# Designing an antibody against a Bacteroidales nucleoside 2-deoxyribosyltransferase

The target is nucleoside 2-deoxyribosyltransferase from Bacteroidales, of an enzyme family that moves deoxyribose between bases.

Target sequence: MARVYVASSWSNEYQPQIVAFLRERGHEVYDFRNPERKTDFRWSQISGNWERMEMDEYLDALEHPLAEAGFGADFEAMRQADVCVLVLPCGASAHSEAGWMKGAGKKVIVFQNRPQRPELMYKLFDGIFPMAADVARFLKEFDRFNNDLKTV

The site spans an acidic, largely helical stretch from Leu59 to Ala81, strand residues around Tyr30, a loop from Asp31 to Thr39, and Gln45. The binder is an antibody Fv, numbered sequentially along each chain.

Starting design: VH: QVQLQESGPGLVKPSETLSLTCTVSGGESIYLRLSWIRQPPGKGLEWIGYISVLGRTKYNPSLKSRVTISVDTAKNQFSLNLNSVTAADTAVYYCARYTFTAKWSKNSSDITYVWGQGTPVTVSS VL: DIVMTQSPLSLPVTPGEPASMSCRSSQSLRLSNGDNSLDWYLQKPGQSPQLLIYLASNRTSGVSDRFSGSGSGTNFTLKISRVEAEDVGVYYCMQNIKGPYTFGPGTKVDIK

Predicted structure:
């Protein structure tokens, strides 16, 4: 049973379906959109003009208690996860999460169900899949391998 | 779990520099800010300052001219230096920071704020 | 500097009864999203402070639901629905909206 960190954006309309699909197959999934999550963070919580912050304002905002809580919650989940599923389309935060997790030795796969602007650096990752079934197949293979290691 | 431990000399002479270290253990990163707080004998708590993940520092203006907070990421250690101490700097010194625990079954993380045990410092001739 | 005051400074209690204490700030602690940047700490005798409540009303992990925080702007309240012997200590509020971050003088809770 893999612990899956789903990296995406708030505006991604496929993300909830991917999360539900993976949970139906017995995977533990971290979903940053869960309403029970006490540490959800949105920039609008600390600035009414958040899209136009000056650099000093932005640097101060990163130190805001709500920003620190949101970062800490997500980062701890990333540290504990086995696999990152990067669900496109998404922005810089999701890509940063995927990159860090790959660098930390974790498996990272991309779910891209539509043509998008090409990204060469996805060659760092362990797979790019157009179908949710492909993602599930990857995770099933990962679970089988991981279980073999744990029984040693 | 995250644990914080302050260390340093318990006695410092007036006009000298107080130097303390906070060691962070328990599978830690330094990605969250770390604060220093002190408590004079029989008195309340006074915030000294913090260092953030970006290396930015903020200090209590009453101490700003004398205080430096720094980090050594290789040793997972944070330092406090307070110059030109007087008897008024006698206190228990604490380091503190947030810590998080992922709750995968609840799709969330629990938050708490961890303090070290404190290290008493006396400024005396 | 934002001045924090607490009332009462000493609060004798009887186990099993409710207790209430207040914290007042010289400036609003209200953030743009409506939250309030105020923490409550308990320092038990001989121990380091421990965080009970953050953002005025959120209990931290492991804190009993007997504790509740409320208030907004400049006035805040911490309530204990049913005092236990382990609740003895000094309760501090702290603002972290504007540097220098400041603590209140504390409310000392003691058994009668």
């Amino acid at each position: 049973m893999a612990r899956v960190y789903v990296a995406s954006s708030w505006s991604n309309e496929y993300q909830p379906q991917i999360v539900a699909f993976l949970r139906e197959r017995g995977h533990e999934v971290y979903d940053f959109r869960n309403p029970e999550r006490k540490t959800d963070f949105r920039w609008s919580q600390i600035s009414g003009n958040w899209e136009r912050m000056e650099m000093d304002e932005y640097l101060d905002a990163l130190e805001h208690p709500l920003a620190e809580a949101g970062f800490g919650a997500d980062f701890e989940a990333m540290r504990q996860a086995d696999v990152c599923v990067l669900v496109l389309p998404c922005g810089a935060s999701a890509h940063s999460e995927a990159g860090w997790m790959k660098g930390a030795g974790k498996k990272v796969i991309v779910f891209q169900n539509r043509p998008q602007r090409p990204e060469l650096m996805y060659k760092l990752f362990d797979g790019i899949f157009p179908m949710a079934a492909d993602v599930a197949r990857f995770l099933k293979e990962f679970d089988r391998f991981n279980n073999d290691l744990k029984t040693v | 779990q995250v644990q914080l431990q302050e260390s340093g000399p318990g006695l410092v002479k007036p006009s000298e520099t107080l130097s303390l270290t906070c060691t962070v253990s328990g599978g830690e990163s330094i990605y969250l800010r770390l604060s220093w707080i002190r408590q004079p004998p029989g008195k309340g708590l006074e915030w000294i300052g913090y260092i953030s993940v970006l290396g930015r520092t903020k200090y209590n203006p009453s101490l700003k001219s004398r205080v430096t907070i720094s980090v050594d990421t290789a040793k997972n250690q944070f330092s406090l230096n307070l110059n030109s101490v007087t008897a008024a700097d006698t206190a228990v010194y604490y380091c503190a920071r947030y810590t998080f625990t992922a709750k995968w079954s609840k799709n969330s993380s629990d938050i708490t704020y961890v303090w070290g045990q404190g290290t008493p410092v006396t400024v005396s001739s | 500097d934002i001045v924090m005051t607490q009332s009462p400074l000493s609060l004798p209690v009887t186990p099993g009864e409710p207790a209430s204490m207040s914290c007042r700030s010289s400036q609003s602690l209200r953030l743009s999203n409506g939250d309030n940047s105020l923490d409550w700490y308990l320092q038990k005798p001989g121990q380091s402070p421990q965080l009970l409540i953050y953002l005025a009303s959120n209990r931290t992990s492991g804190v009993s639901d007997r504790f509740s925080g409320s208030g907004s702007g400049t006035n805040f309240t911490l309530k204990i629905s049913r005092v236990e012997a382990e609740d003895v200590g000094v309760y501090y509020c702290m603002q972290n909206i504007k540097g220098p971050y400041t603590f209140g003088p504390g409310t000392k809770v003691d058994i009668k």

Each trial mutates the template, the best design so far. All structures and binding changes come from computer prediction, and none is measured at the bench.

## Trial 1: heavy-chain valine in place of Phe100, threonine in place of Ser109

Phe100 lies across target Ala69, Gly72, Ala73 and Glu76, while Ser109 hydrogen-bonds to the Ala73 backbone. How do branched side chains fare here?

Result: Predicted binding is reduced. The variant cannot be placed reliably, so contacts offer no explanation.

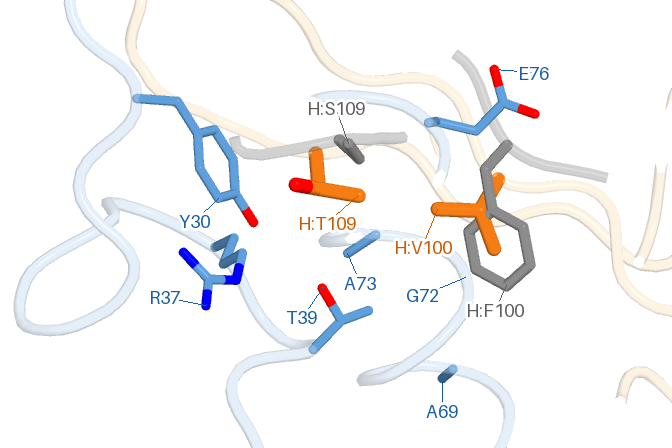
Heavy-chain valine in place of Phe100 and threonine in place of Ser109 near target Ala73, with old side chains gray, new ones orange and target residues blue. These views use one predicted model apiece and draw its polar contacts as dashes; a bond that most other predictions lack is treated as absent in the text.

## Trial 2: tyrosine in place of heavy-chain Phe100, serine in place of light-chain Asn96

Phe100 covers the target helix around Gly72, and Asn96 grazes target Pro65. What do an added hydroxyl and a shorter polar residue do?

Result: Predicted binding is essentially unchanged, and the template stays. Tyr100 still covers target Ala69, Gly72 and Ala73, though not Glu76, suggesting that either ring suits this flat patch.

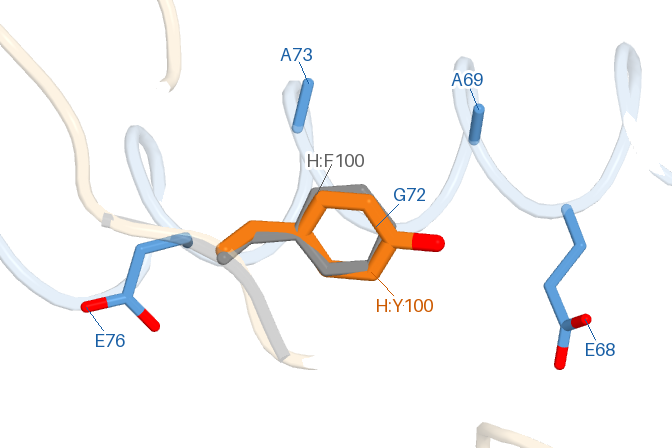
Tyrosine in place of heavy-chain Phe100, beside target Ala69, Gly72 and Ala73.

## Trial 3: heavy-chain arginine in place of Lys58 and Asn107, histidine in place of Thr101

Lys58 pairs with target Asp60, and Thr101 brushes target Glu76. Asn107 sits against target Tyr30, Asp31 and Asn34, hydrogen-bonding to the Asp31 backbone. What does extra bulk bring?

Result: Computed binding goes down. With no dependable pose, the cause remains open.

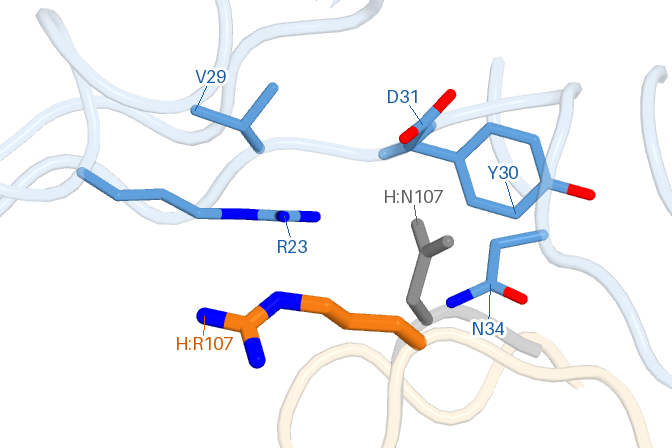
Arginine in place of heavy-chain Asn107, near target Tyr30, Asp31 and Asn34.

## Trial 4: heavy-chain lysine in place of Tyr50, phenylalanine in place of Arg56, tyrosine in place of Trp104

Tyr50 hydrogen-bonds to target Glu63, and Arg56 forms salt bridges with target Asp60 and Glu63. Trp104 nestles between the target's strands and helix, hydrogen-bonding to Gln80. What follows from rearranging rings and charges?

Result: Predicted binding is greatly reduced, and the pose is uncertain. Losing the arginine's salt bridges or the tryptophan's broad packing could each contribute.

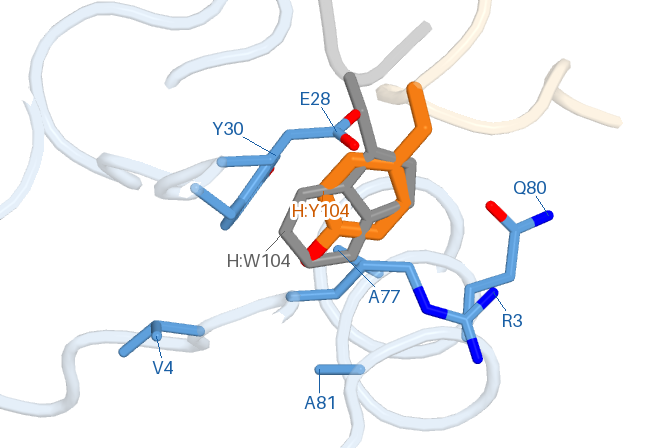
Tyrosine in place of heavy-chain Trp104, among target Val4, Tyr30 and Gln80.

## Trial 5: heavy-chain valine in place of Leu54, glutamine in place of Asn107

Leu54 skims target Leu59 and Leu62, while Asn107 bonds to the target's Asp31 backbone. Does one carbon fewer or more matter?

Result: Computed binding goes down sharply, leaving no trustworthy pose. The longer amide may misalign the hydrogen bond, although the valine could also be responsible.

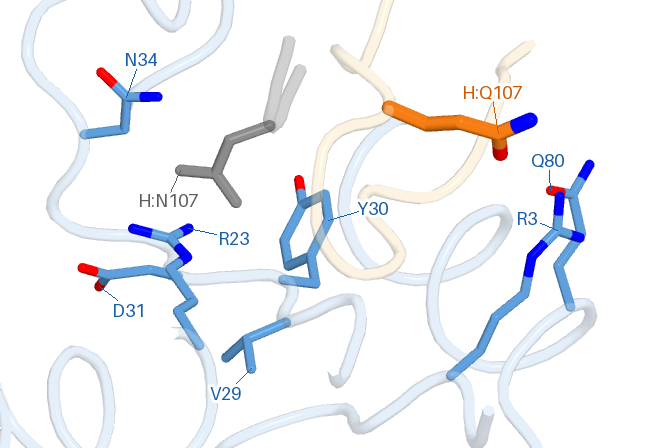
Glutamine in place of heavy-chain Asn107, laid onto the template's pose near target Asp31 and Asn34.

## Trial 6: heavy-chain arginine in place of Phe100 and glutamine in place of Ser108, light-chain proline in place of Ser32

Phe100 rests on the target helix, Ser108 grazes target Tyr30 and Arg37, and Ser32 bonds to the target backbone at Gln45 and Ile46. How does the interface respond?

Result: The mutations are predicted to destabilize the complex. No clear pose emerges to show which matters.

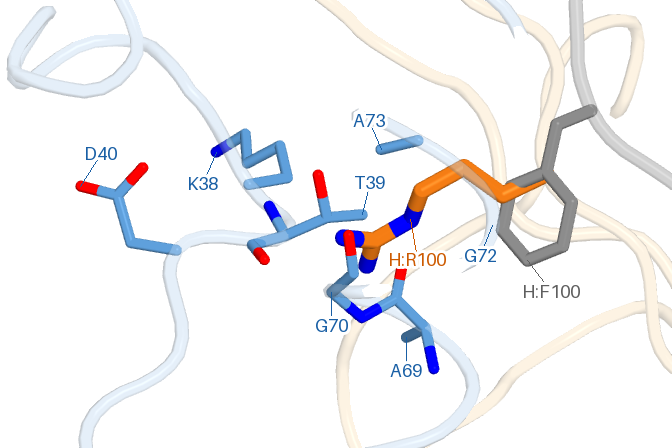
Arginine in place of heavy-chain Phe100, laid onto the template's pose near target Thr39 and Ala69.

## Trial 7: heavy-chain histidine in place of Lys106, phenylalanine in place of Asn107

The Lys106 backbone bonds to target Asn34, and Asn107 to target Asp31. What do rings do beside this loop?

Result: Predicted binding is reduced, with no reliable placement. Phenylalanine lacks the amide's hydrogen-bonding groups, which may be part of the cause.

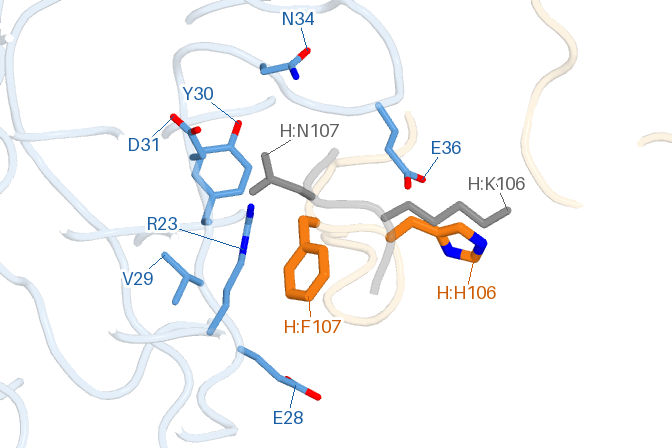
Heavy-chain histidine in place of Lys106 and phenylalanine in place of Asn107, near target Asp31 and Asn34.

## Trial 8: heavy-chain tyrosine in place of Phe100, valine in place of Ala102

Phe100 spans the target helix from Ala69 to Glu76, and Ala102 touches only Glu76. What comes of enlarging both?

Result: Predicted binding is improved, and both mutations enter the template. Tyr100 stays on the helix, while Val102 reaches target Tyr30, Glu76 and Ala77. Since tyrosine brings no evident gain in trial 2, valine's fuller packing is a plausible cause, though untested alone.

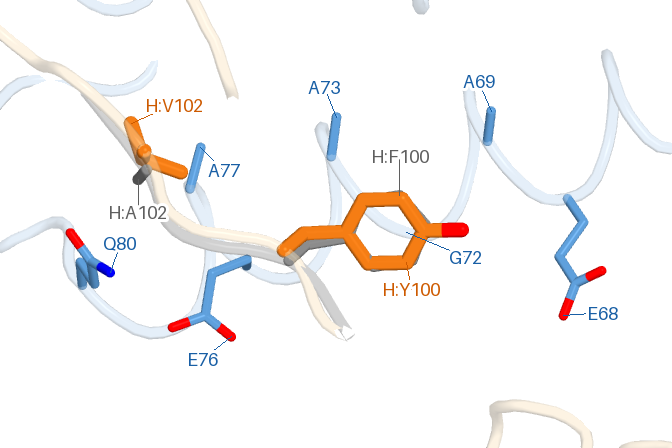
Heavy-chain tyrosine in place of Phe100 and valine in place of Ala102, along target Gly72, Glu76 and Ala77.

## Trial 9: heavy-chain aspartate in place of Tyr31, isoleucine in place of Leu54, alanine in place of Val102

Tyr31 leans on target Phe71 and Phe75, Leu54 skims target Leu59, and Val102 meets target Tyr30, Glu76 and Ala77. How do these exchanges balance?

Result: Computed binding goes down. Ile54 settles against target Leu59, but Asp31 makes no lasting contact and Ala102 keeps only target Glu76. Lost nonpolar packing probably outweighs the gain.

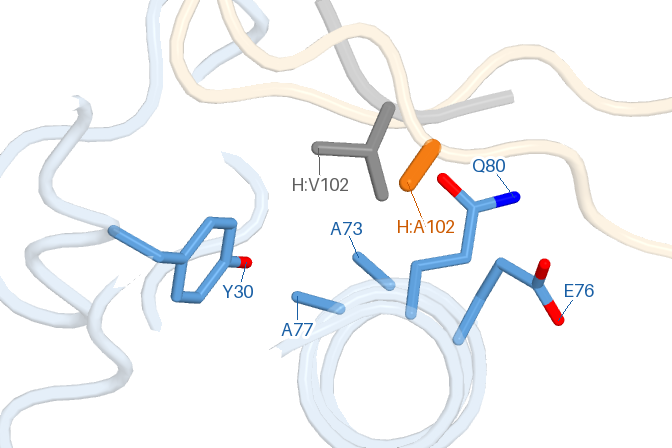
Alanine in place of heavy-chain Val102, near target Tyr30, Glu76 and Ala77.

## Trial 10: heavy-chain glutamine in place of Gly27, isoleucine in place of Leu32, tyrosine in place of Arg33

The Gly27 backbone bonds to target Arg79, and Leu32 touches target Phe71. Arg33 pairs with target Glu68 and bonds to the Glu63 backbone. What does remodelling CDR-H1 do?

Result: Predicted binding is reduced. Tyr33 rests on target Glu68, but Gln27 only grazes target Glu76 and Ile32 loses contact. Any of the lost interactions might contribute.

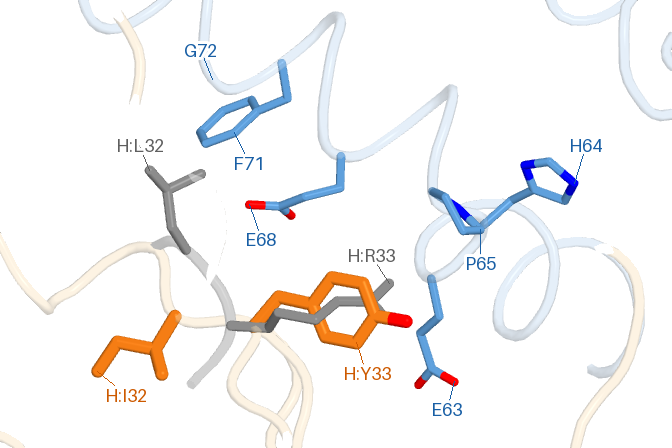
Heavy-chain isoleucine in place of Leu32 and tyrosine in place of Arg33, near target Glu68 and Phe71.

## Trial 11: heavy-chain proline in place of Tyr31, glycine in place of Arg33

Tyr31 meets target Phe71 and Phe75, while Arg33 engages target Glu63 and Glu68. How do a rigid residue and a flexible one compare?

Result: The pair is predicted to destabilize the complex severely, and the pose is unresolved. Lost aromatic packing or an altered loop shape could be why.

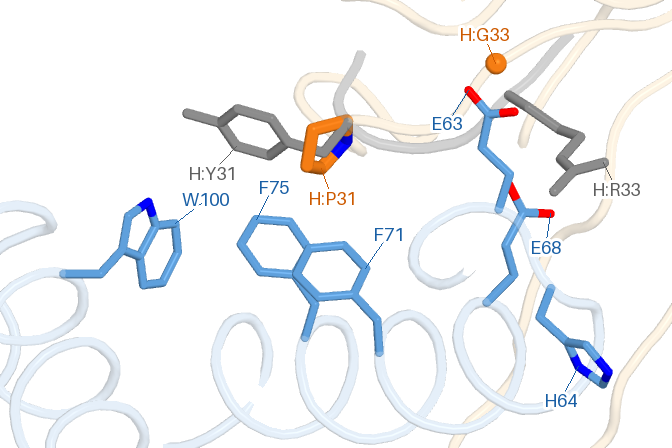
Heavy-chain proline in place of Tyr31 and glycine in place of Arg33, near target Glu68, Phe71 and Phe75.

## Trial 12: heavy-chain glycine in place of Leu32, arginine in place of Ser108

Leu32 contacts target Phe71, and Ser108 lightly touches target Asn34 and Arg37. What happens when one shrinks and the other grows?

Result: Computed binding goes down steeply. Gly32 leaves target Phe71. Arg108 forms a salt bridge with target Glu36 but lies close to target Arg37, so repulsion may compound the lost packing.

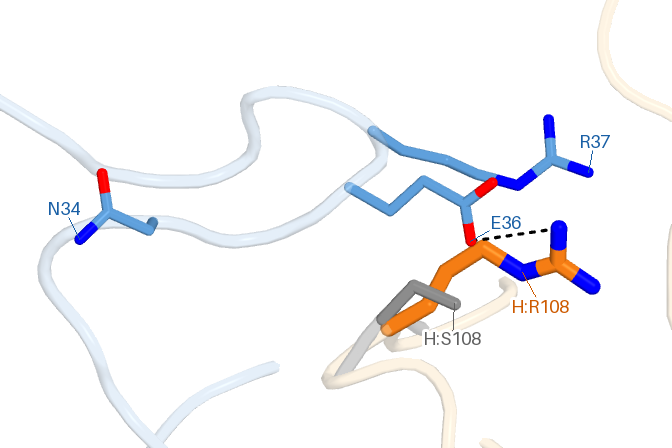
Arginine in place of heavy-chain Ser108, beside target Glu36 and Arg37.

## Trial 13: heavy-chain lysine in place of Ser105, valine in place of Ser109

Ser105 brushes target Glu28. Ser109, without its hydrogen bond since trial 8, grazes target Arg37, Thr39 and Ala73. What does replacing these serines do?

Result: Computed binding goes up, and the template takes both mutations. Val109 sits against target Ala73, while Lys105 remains peripheral. Heavy-chain Tyr100 and Val102 add target Glu76 and Gln80 respectively, suggesting a snugger CDR-H3.

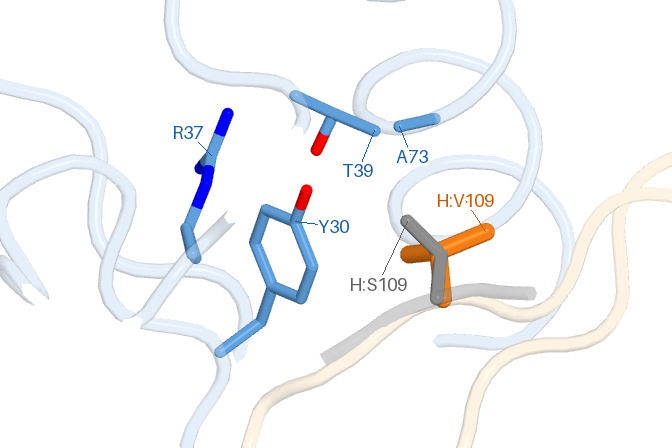
Valine in place of heavy-chain Ser109, near target Tyr30 and Ala73.

## Trial 14: heavy-chain arginine in place of Tyr50, light-chain glutamate in place of Leu31 and tyrosine in place of Asn33

Tyr50 bonds to target Glu63, Leu31 covers target His64 and Leu66, and Asn33 skims target Gln45 and Leu66. What do new charges and a ring bring?

Result: Predicted binding is reduced. Arg50 pairs with target Glu63, Glu31 bonds to target His64, and Tyr33 meets target Ser44 and Gln45. These gains may not repay the cost of stripping water from charged groups.

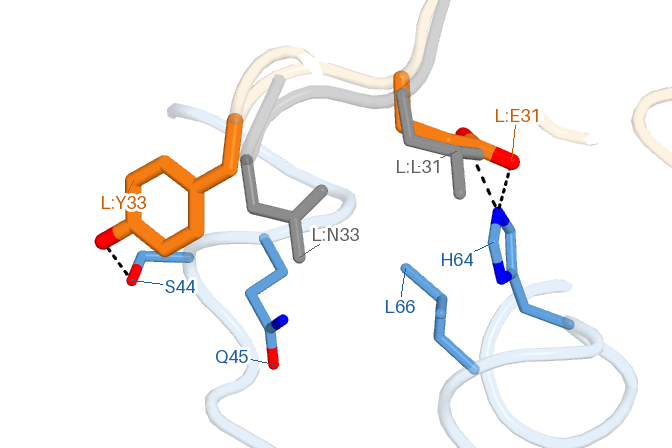
Light-chain glutamate in place of Leu31 and tyrosine in place of Asn33 near target Gln45 and His64, with the template laid onto the new pose.

## Trial 15: tryptophan in place of heavy-chain Asn107, phenylalanine in place of light-chain Ser32

Both residues hydrogen-bond to the target backbone, Asn107 at Asp31 and Ser32 at Gln45. How does aromatic packing compare?

Result: Predicted binding is much reduced. Trp107 reaches target Arg23 and bonds through its backbone to target Asn34, while Phe32 lies along target Gln45 to Gly48. Both original hydrogen bonds vanish, and the rings apparently cannot compensate.

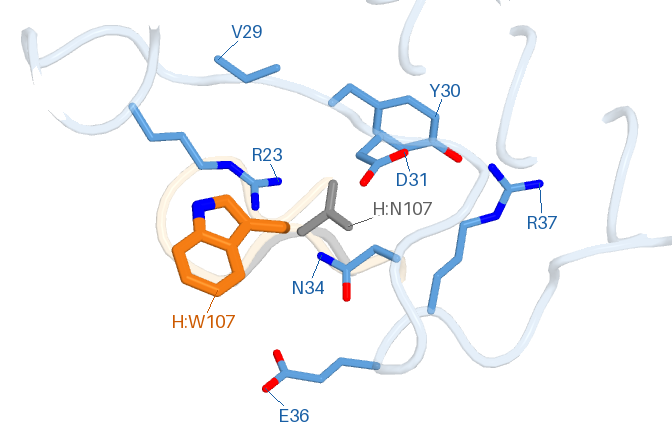
Tryptophan in place of heavy-chain Asn107, near target Arg23, Asp31 and Asn34.

## Trial 16: heavy-chain leucine in place of Tyr31, arginine in place of Tyr100

Tyr31 touches target Phe71 and Phe75 and hydrogen-bonds to target Trp100. Heavy-chain Tyr100 covers target Gly72 and Glu76. What happens without these rings?

Result: Computed binding goes down. Arg100 retains its predecessor's contacts, but Leu31 disengages, and heavy-chain Arg33 shifts its salt bridge from target Glu68 to Glu63. Lost aromatic packing is a likely contributor.

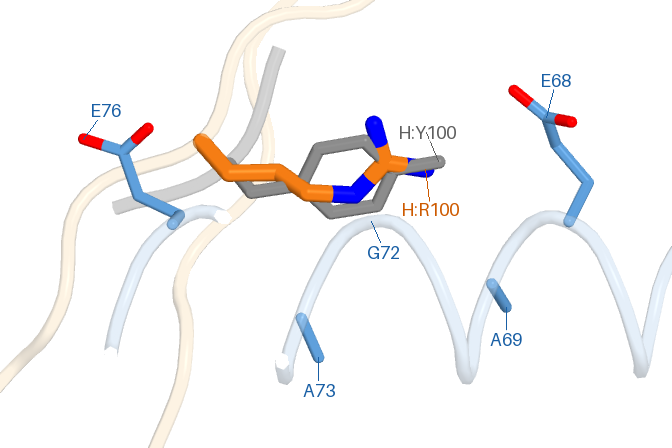
Arginine in place of heavy-chain Tyr100, near target Gly72 and Glu76.

## Trial 17: heavy-chain proline in place of Arg33, light-chain phenylalanine in place of Leu31 and lysine in place of Gly99

Arg33 engages target Glu63 and Glu68, Leu31 touches target His64 and Leu66, and Gly99 has no lasting contact. What comes of moving charge and bulk between chains?

Result: The mutations are predicted to stabilize the complex, and all join the template. Pro33 rests on target Glu68, Phe31 spans target His64, Pro65 and Leu66, and Lys99 grazes target Glu63. Heavy-chain Lys58 and Asp110 gain salt bridges to target Glu63 and Arg37 respectively. Together, these gains seem to outweigh the arginine's lost bonds.

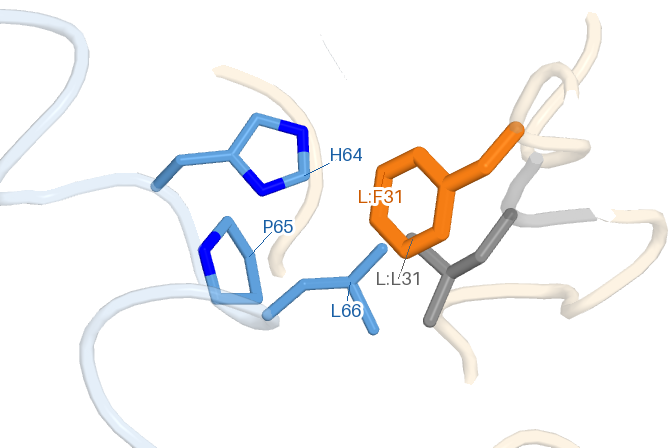
Phenylalanine in place of light-chain Leu31, beside target His64, Pro65 and Leu66.

## The resulting design

The best design combines the mutations of trials 8, 13 and 17. Its predicted binding is greatly improved over the start, and its interface is modelled with confidence.

Final design: VH: QVQLQESGPGLVKPSETLSLTCTVSGGESIYLPLSWIRQPPGKGLEWIGYISVLGRTKYNPSLKSRVTISVDTAKNQFSLNLNSVTAADTAVYYCARYTYTVKWKKNSVDITYVWGQGTPVTVSS VL: DIVMTQSPLSLPVTPGEPASMSCRSSQSLRFSNGDNSLDWYLQKPGQSPQLLIYLASNRTSGVSDRFSGSGSGTNFTLKISRVEAEDVGVYYCMQNIKKPYTFGPGTKVDIK

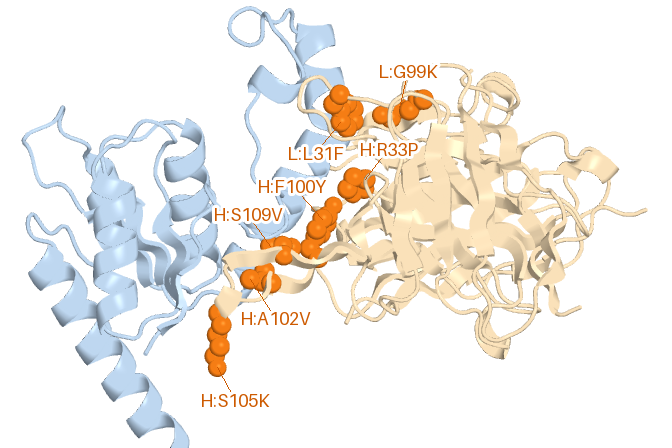
The final complex, with the target pale blue, the binder pale orange and mutated side chains as orange spheres.

## What this target wants from a binder

The predictions favor a heavy-chain CDR-H3 that packs closely: an aromatic ring at 100 over target Gly72 and Ala73, valines at 102 and 109, and Trp104 between strands and helix. Heavy-chain Asn107 supplies a compact amide for the target's Asp31 backbone.

Around this core, they favor heavy-chain Tyr31 against target Phe71 and Phe75, and heavy-chain Arg56 and Lys58 facing target Asp60 and Glu63. The light chain contributes a nonpolar ring at 31 and a small hydrogen-bonding residue at 32.

They disfavor designs that replace heavy-chain Leu32 or Asn107, remove the heavy-chain rings at 31 or 100, or put positive charge beside target Arg37. An added salt bridge does not guarantee better predicted binding. Because every trial combines mutations, each single-position preference remains an inference.